The target was a DUF3347 domain-containing protein from Bacteroidota, possibly a single domain of it. Its site was a largely helical surface where acidic side chains lay among hydrophobic ones. The binder was an antibody Fv, numbered here sequentially along each chain. Nothing below was measured, as both structures and outcomes were computed.

Target sequence: MKNCMKSIVVIFVFLVGLQHVNAQETVLKEVLLTTLNSVNELDLSNLKTEDLMEYNTGLTDRIYEILESDKVEKEKVEAMKILSNDTERDLTDLLGKKMHKKYVKLMEDQLKPLIKKDKTLKHLF

Starting design: VH: QVQLQQPGAELVQPGTSVRLSCKASGYFFTNMEIHWVKQRPGQGLEWIGEIELKTGETNYNEKFKTKATLTVDKSSSTAYMQLSSLTSEDSAVYYCTRLRKQSRVYSYWGQGTLVTVSA VL: DIQMTQSPASLSASVGETVTITCRASGNIGNWLAWYQQKQGKSPQLLVYNANSLADGVPSRFSGSESGTQYSLKINSLQPEDFGSYYCQHSSSTPFTFGSGTKLELK

Here is the predicted structure of the unmutated complex.
Amino acid sequence: MKNCMKSIVVIFVFLVGLQHVNAQETVLKEVLLTTLNSVNELDLSNLKTEDLMEYNTGLTDRIYEILESDKVEKEKVEAMKILSNDTERDLTDLLGKKMHKKYVKLMEDQLKPLIKKDKTLKHLF
Amino acid sequence: QVQLQQPGAELVQPGTSVRLSCKASGYFFTNMEIHWVKQRPGQGLEWIGEIELKTGETNYNEKFKTKATLTVDKSSSTAYMQLSSLTSEDSAVYYCTRLRKQSRVYSYWGQGTLVTVSA
Amino acid sequence: DIQMTQSPASLSASVGETVTITCRASGNIGNWLAWYQQKQGKSPQLLVYNANSLADGVPSRFSGSESGTQYSLKINSLQPEDFGSYYCQHSSSTPFTFGSGTKLELK
Repeated sequence: MKNCMKSIVVIFVFLVGLQHVNAQETVLKEVLLTTLNSVNELDLSNLKTEDLMEYNTGLTDRIYEILESDKVEKEKVEAMKILSNDTERDLTDLLGKKMHKKYVKLMEDQLKPLIKKDKTLKHLF
Repeated sequence: QVQLQQPGAELVQPGTSVRLSCKASGYFFTNMEIHWVKQRPGQGLEWIGEIELKTGETNYNEKFKTKATLTVDKSSSTAYMQLSSLTSEDSAVYYCTRLRKQSRVYSYWGQGTLVTVSA
Repeated sequence: DIQMTQSPASLSASVGETVTITCRASGNIGNWLAWYQQKQGKSPQLLVYNANSLADGVPSRFSGSESGTQYSLKINSLQPEDFGSYYCQHSSSTPFTFGSGTKLELK
């Protein structure tokens, strides 16, 4: 019994290690998505919140397509600025002008830790 | 703004096929789930099926599985429904609509395409 | 497949009256029930989701309720713009079937 428990723990730690390496990209991506969806301070309806969260899922995918591309840093920054323009238009339409301004202000604060890890993200908002 | 653009009308002959378009704009198209709904004049609404635009994955009402084929062209942000072997029973308004995945409701509808099957 | 039995098929009422439309599900759908309004020549519009939650911009004179497999849409103090057709729809599992509809007409 003790040898079986030790073997299970070793296998579990190895699998978590492999999952951790492959999941570092996924964890960062989920952290970004969770941050973009952290809107409890805003007075959004349930349906508006759902629409924003569905939008942010797609936005996060597009951000990581840029960040994980073979582009050089300058090209990634340019792609992010183009995406930022699309995002401004889309979120203004989705949220309305006043609420979008509040959302951007909230995100400028909440994204600071992530921008320290990848400065290309500062060009999103 | 999310918009689903459908042509207003299609006049078609019995025994032929028609392909109805639903062009999405306003959001990332590939993350949408488009559902199709039939409405014959003076009758209720019938669910035809759904397509996940990112994957092309479909799910059909069994009633329509041999009648309707759902496809997507990701490059043009357009969902399509082909109706085959048309009869007068297929004369109807056909709507495309976007599903909100969490609440499972439709809040964005195309204007509908009136298909008229006539001799 | 789950069927939605909607009643009445038609209803005549005056401005200011209160009306109730019902749907019964043939199986357990929980709160996966929506109500749509459709005016003549227009696409359906969402009124109620999750059985009793109002969609954005829907006046508070509309309310949804559930009891077992029966679901109701109540419209208090009818206004002229409330006349049209109403449909319930479940979304618990595919196919997402609709009720047969209720045509609400001015008396």

Binder residues are marked heavy or light, and unmarked residues belong to the target. At the start, CDR-H3 lay against L47, E50, D51 and E54, CDR-H1 touched Y55 and L94, and the light chain reached S45 and L47. Each variant was compared with the parent, the best design up to that point.

With heavy S103P in CDR-H3, the binder was predicted to bind less tightly. The serine had hydrogen-bonded to E50 through both backbone and side chain, whereas proline, which has no amide hydrogen or hydroxyl, only rested against L47. The salt bridge from heavy R98 to D51 and the backbone bond from heavy K101 to E50 also went, suggesting a disturbed loop. The parent was kept.

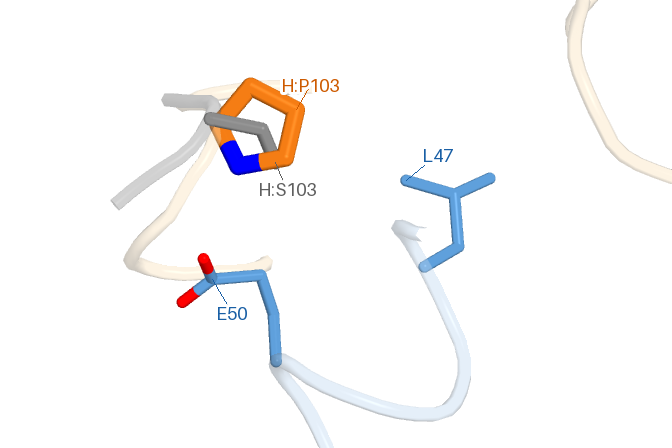
Heavy S103P beside target L47 and E50, with the old side chain gray, the new one orange and target residues blue. Throughout, dashed lines are the polar contacts of just the one model drawn; the text follows the consensus of the predictions, so the two can differ.

Predicted binding fell sharply with light Y49R. This framework tyrosine had lain against L47, and with arginine the binder had no dependable pose from which to read new contacts. A flexible, charged side chain was probably a poor substitute for a ring against leucine. The tyrosine stayed.

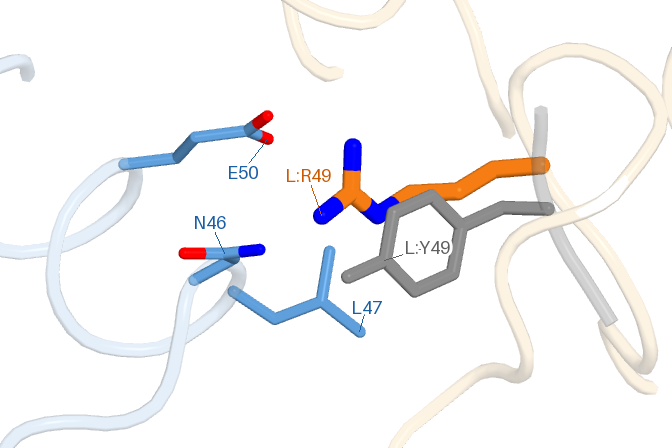
Light Y49R with target N46, L47 and E50.

Introduced together into CDR-H1, heavy G26Y and heavy F28M were a predicted improvement. The glycine had made no lasting contact, but tyrosine lay against D90 and hydrogen-bonded to D93. The phenylalanine had reached only Y55, while methionine also met G58, L59, R62 and L83, perhaps because its flexible chain could follow the surface. Neither replacement could be credited alone, and the pair became the parent.

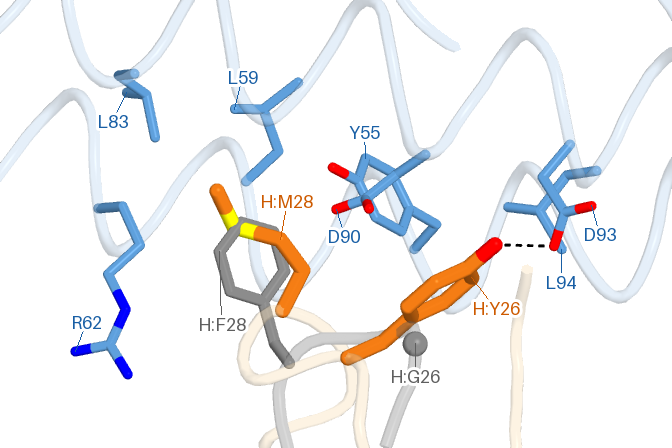
Heavy G26Y and F28M with target Y55, L59, R62, L83, D90, D93 and L94.

With heavy R100L in CDR-H3, modelled binding was tighter. The arginine had touched L47 and E50 and formed a salt bridge with D51. Leucine gave up the charge and settled against E50 and D51. Elsewhere, heavy Y27 gained a backbone hydrogen bond to R62 and contact with D86, and heavy Y108 bonded to D51. A compact nonpolar side chain may have let the whole interface seat better. This replacement was carried forward.

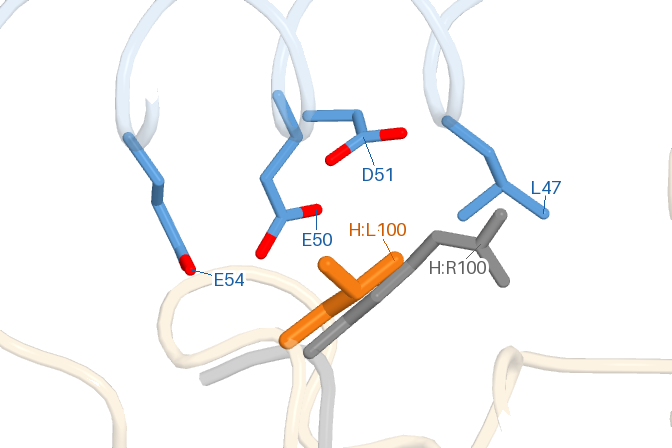
Heavy R100L among target L47, E50, D51 and E54.

Computed binding dropped steeply with heavy R98F and heavy L99I, both in CDR-H3. The arginine had formed salt bridges with D51 and E54, whereas phenylalanine only grazed D51. At heavy position 99, a faint touch on E54 disappeared. The lost charge pairing was the likelier cause, although the replacements were not separated. The parent stood.

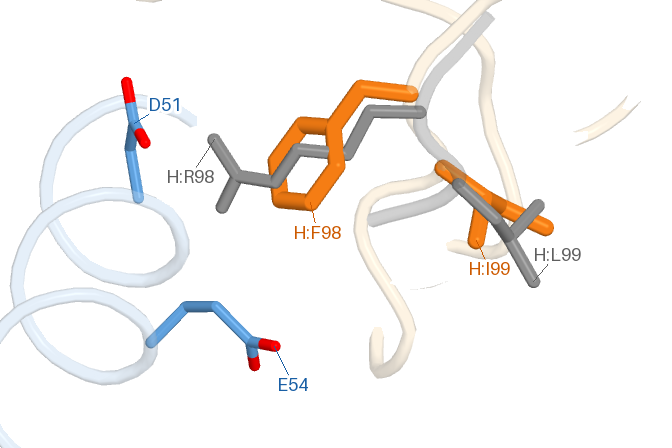
Heavy R98F and L99I near target D51 and E54.

In CDR-H1, heavy F29Y was a predicted gain for binding. The phenylalanine had held no consistent contact, while tyrosine hydrogen-bonded to D51 and lay against E54 and Y55. The added hydroxyl presumably anchored the ring by giving the carboxylate a donor. This variant became the parent.

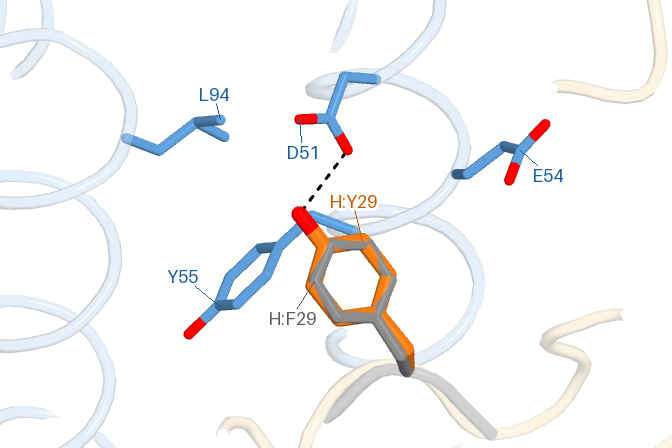
Heavy F29Y with target D51, E54, Y55 and L94.

With heavy M28F and heavy L99V, the binder was expected to hold the target less tightly. Back at heavy position 28, phenylalanine kept Y55 but lost L59, R62 and L83. Hydrogen bonds from heavy Y26 to D93 and from heavy Y27 to R62 and D86 went too. Valine brushed E54 much as leucine had. The contacts pointed to a rigid ring fitting CDR-H1 less well, though the valine could not be cleared. Neither replacement was kept.

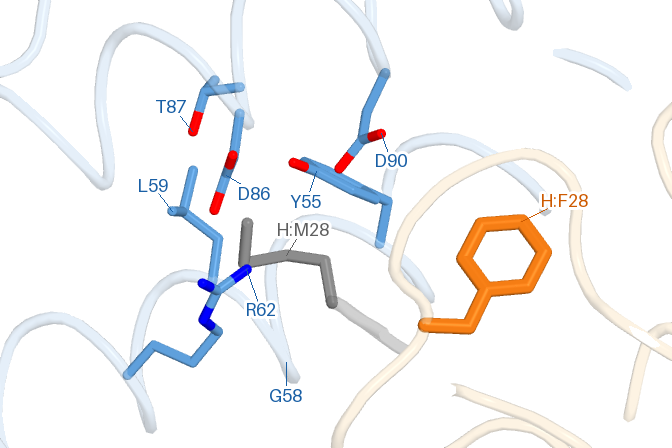
Heavy M28F with target Y55, G58, L59, R62, D86, T87 and D90.

Predicted binding stayed about level with light D56S in CDR-L2. Aspartate and serine both hydrogen-bonded to S45, so the negative charge seemed dispensable there. The parent was unchanged.

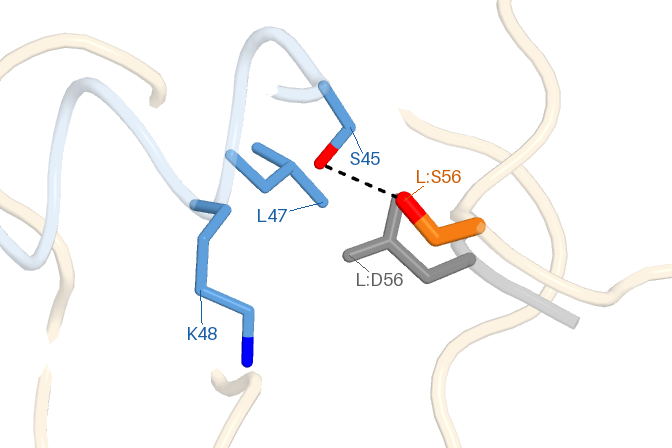
Light D56S beside target S45, L47 and K48.

Introduced into CDR-H3, heavy S107L was roughly neutral for modelled binding. The serine had scarcely reached L47, and leucine made fuller contact with it. The contacts did not explain why this hydrophobic pairing brought no clear benefit, and it was not adopted.

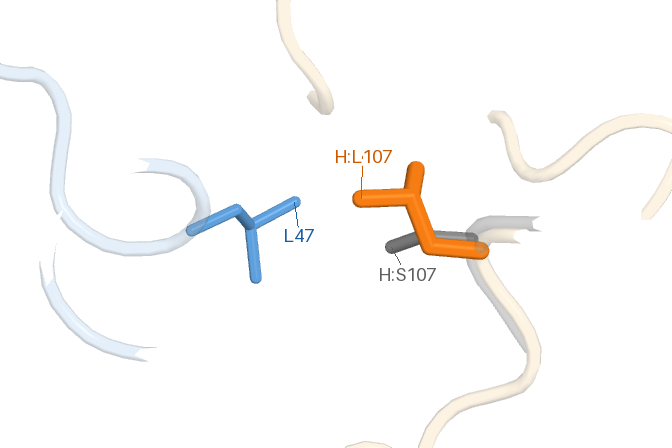
Heavy S107L next to target L47.

With heavy R98Y, the binder was predicted to bind more weakly. Tyrosine lay against E54 but could not replace the salt bridges to D51 and E54, and heavy K101 and heavy Q102 lost their backbone bonds to E50. Made alone, this replacement supported the inference that the acidic pair favored a positive partner here. The arginine stayed.

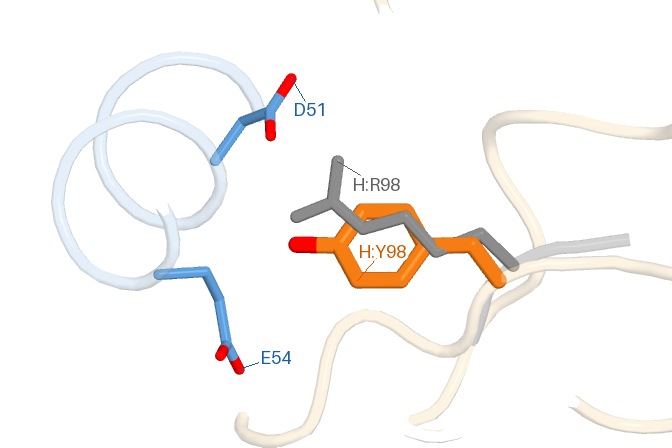
Heavy R98Y facing target D51 and E54.

Computed binding went down heavily with the reversion heavy L100R. Leucine in this parent touched L47, E50 and D51, and arginine kept the first two while restoring its salt bridge with D51. However, heavy Y29 lost its hydrogen bond to D51, and heavy T30 lost its bond to D61 and its contact with R62. Arginine may have competed with the tyrosine for D51 and displaced CDR-H1, costing more than the salt bridge returned. Leucine was retained.

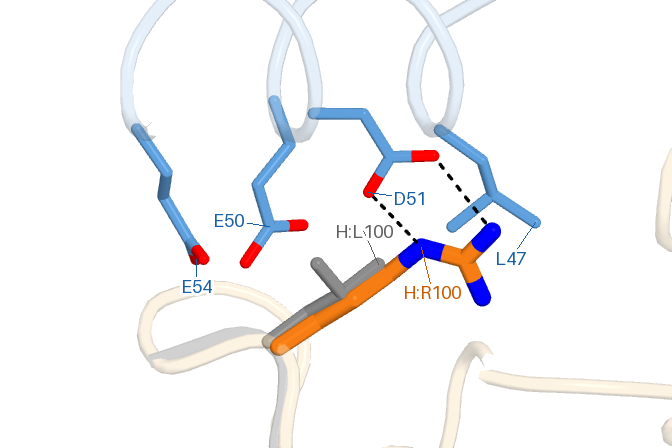
Heavy L100R among target L47, E50, D51 and E54.

In the same place, heavy L100I was close to a neutral change for predicted binding. Isoleucine kept E50 and D51 but not L47. The backbone bonds from heavy K101 and heavy Q102 to E50 were lost, while light Y49 gained a hydrogen bond to N46. An aliphatic side chain of the same size apparently served about as well. The parent remained.

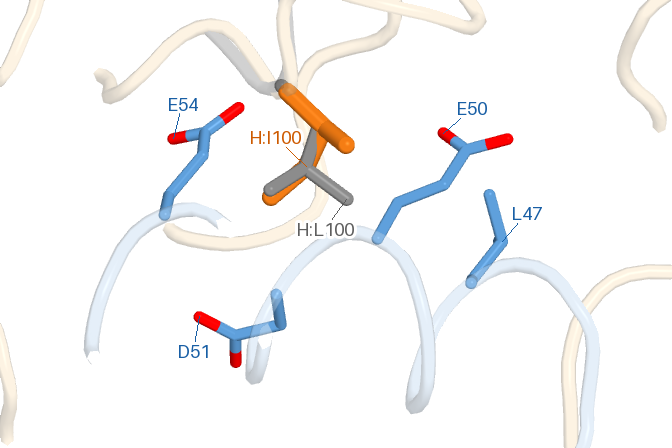
Heavy L100I with target L47, E50, D51 and E54.

With heavy L100P, modelled binding was weaker. Proline touched only E50, giving up L47 and D51. Heavy Y29 shifted its hydrogen bond from the side chain of D51 to the backbone, and heavy T30 lost D61 and R62, although heavy Y26 gained contact with Y55. Proline was probably too short or too constraining to support the neighboring CDR-H1 contacts. It was not carried forward.

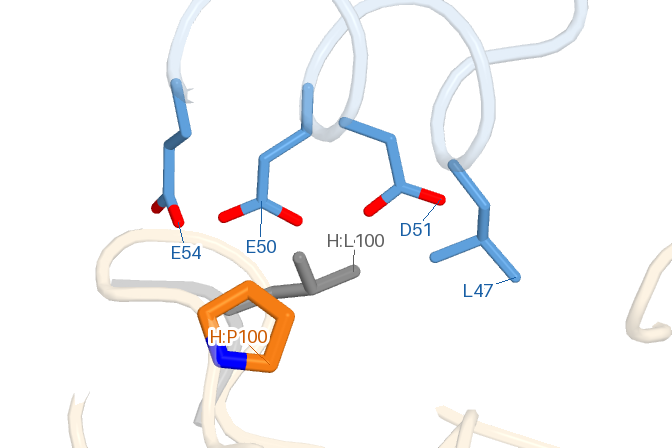
Heavy L100P near target L47, E50, D51 and E54.

Predicted binding held roughly steady with heavy S103Y. Tyrosine lost the serine's side-chain hydrogen bond to E50 but kept the backbone one and lay across N46, L47 and E50, while light Y49 gained a bond to N46. Set beside the proline result, this suggested that the backbone mattered more here than side-chain size. The parent was kept.

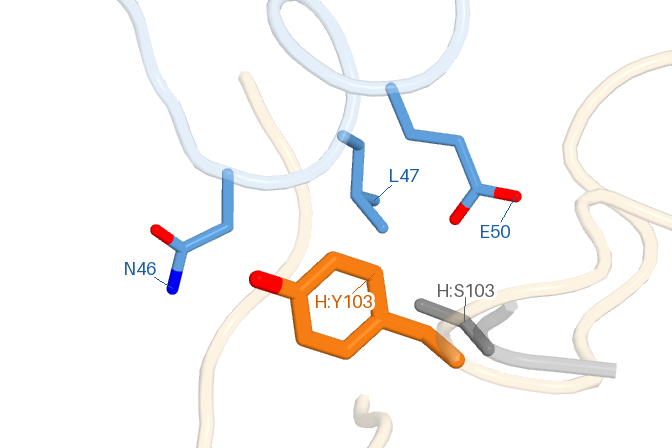
Heavy S103Y with target N46, L47 and E50.

The best design overall carried heavy G26Y, F28M, F29Y and R100L. It was predicted to bind far better than the starting design, with a confidently modelled interface.

Final design: VH: QVQLQQPGAELVQPGTSVRLSCKASYYMYTNMEIHWVKQRPGQGLEWIGEIELKTGETNYNEKFKTKATLTVDKSSSTAYMQLSSLTSEDSAVYYCTRLLKQSRVYSYWGQGTLVTVSA VL: DIQMTQSPASLSASVGETVTITCRASGNIGNWLAWYQQKQGKSPQLLVYNANSLADGVPSRFSGSESGTQYSLKINSLQPEDFGSYYCQHSSSTPFTFGSGTKLELK

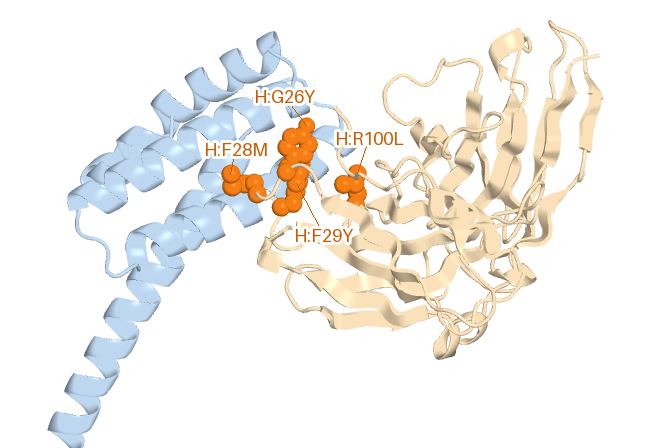
The whole final complex, with the target pale blue, the binder pale orange and side chains that differ from the start as orange spheres.

The predictions favored an interface carried by CDR-H1 and CDR-H3. In CDR-H3, that meant arginine at heavy 98 for D51 and E54, leucine or isoleucine at heavy 100, and a backbone at heavy 103 able to bond to E50. In CDR-H1, they favored tyrosine at heavy 29 for D51 and, as a pair, tyrosine at heavy 26 for D90 and D93 with methionine at heavy 28 for the patch around Y55, L59 and L83. Tyrosine at light 49 was best left against L47, while light 56 and heavy 107 tolerated the replacements tried. The predictions went against aromatics at heavy 98, proline at heavy 100 or 103, and arginine at heavy 100 or light 49. Acidic as the site was, positive charge was favored only where it fitted.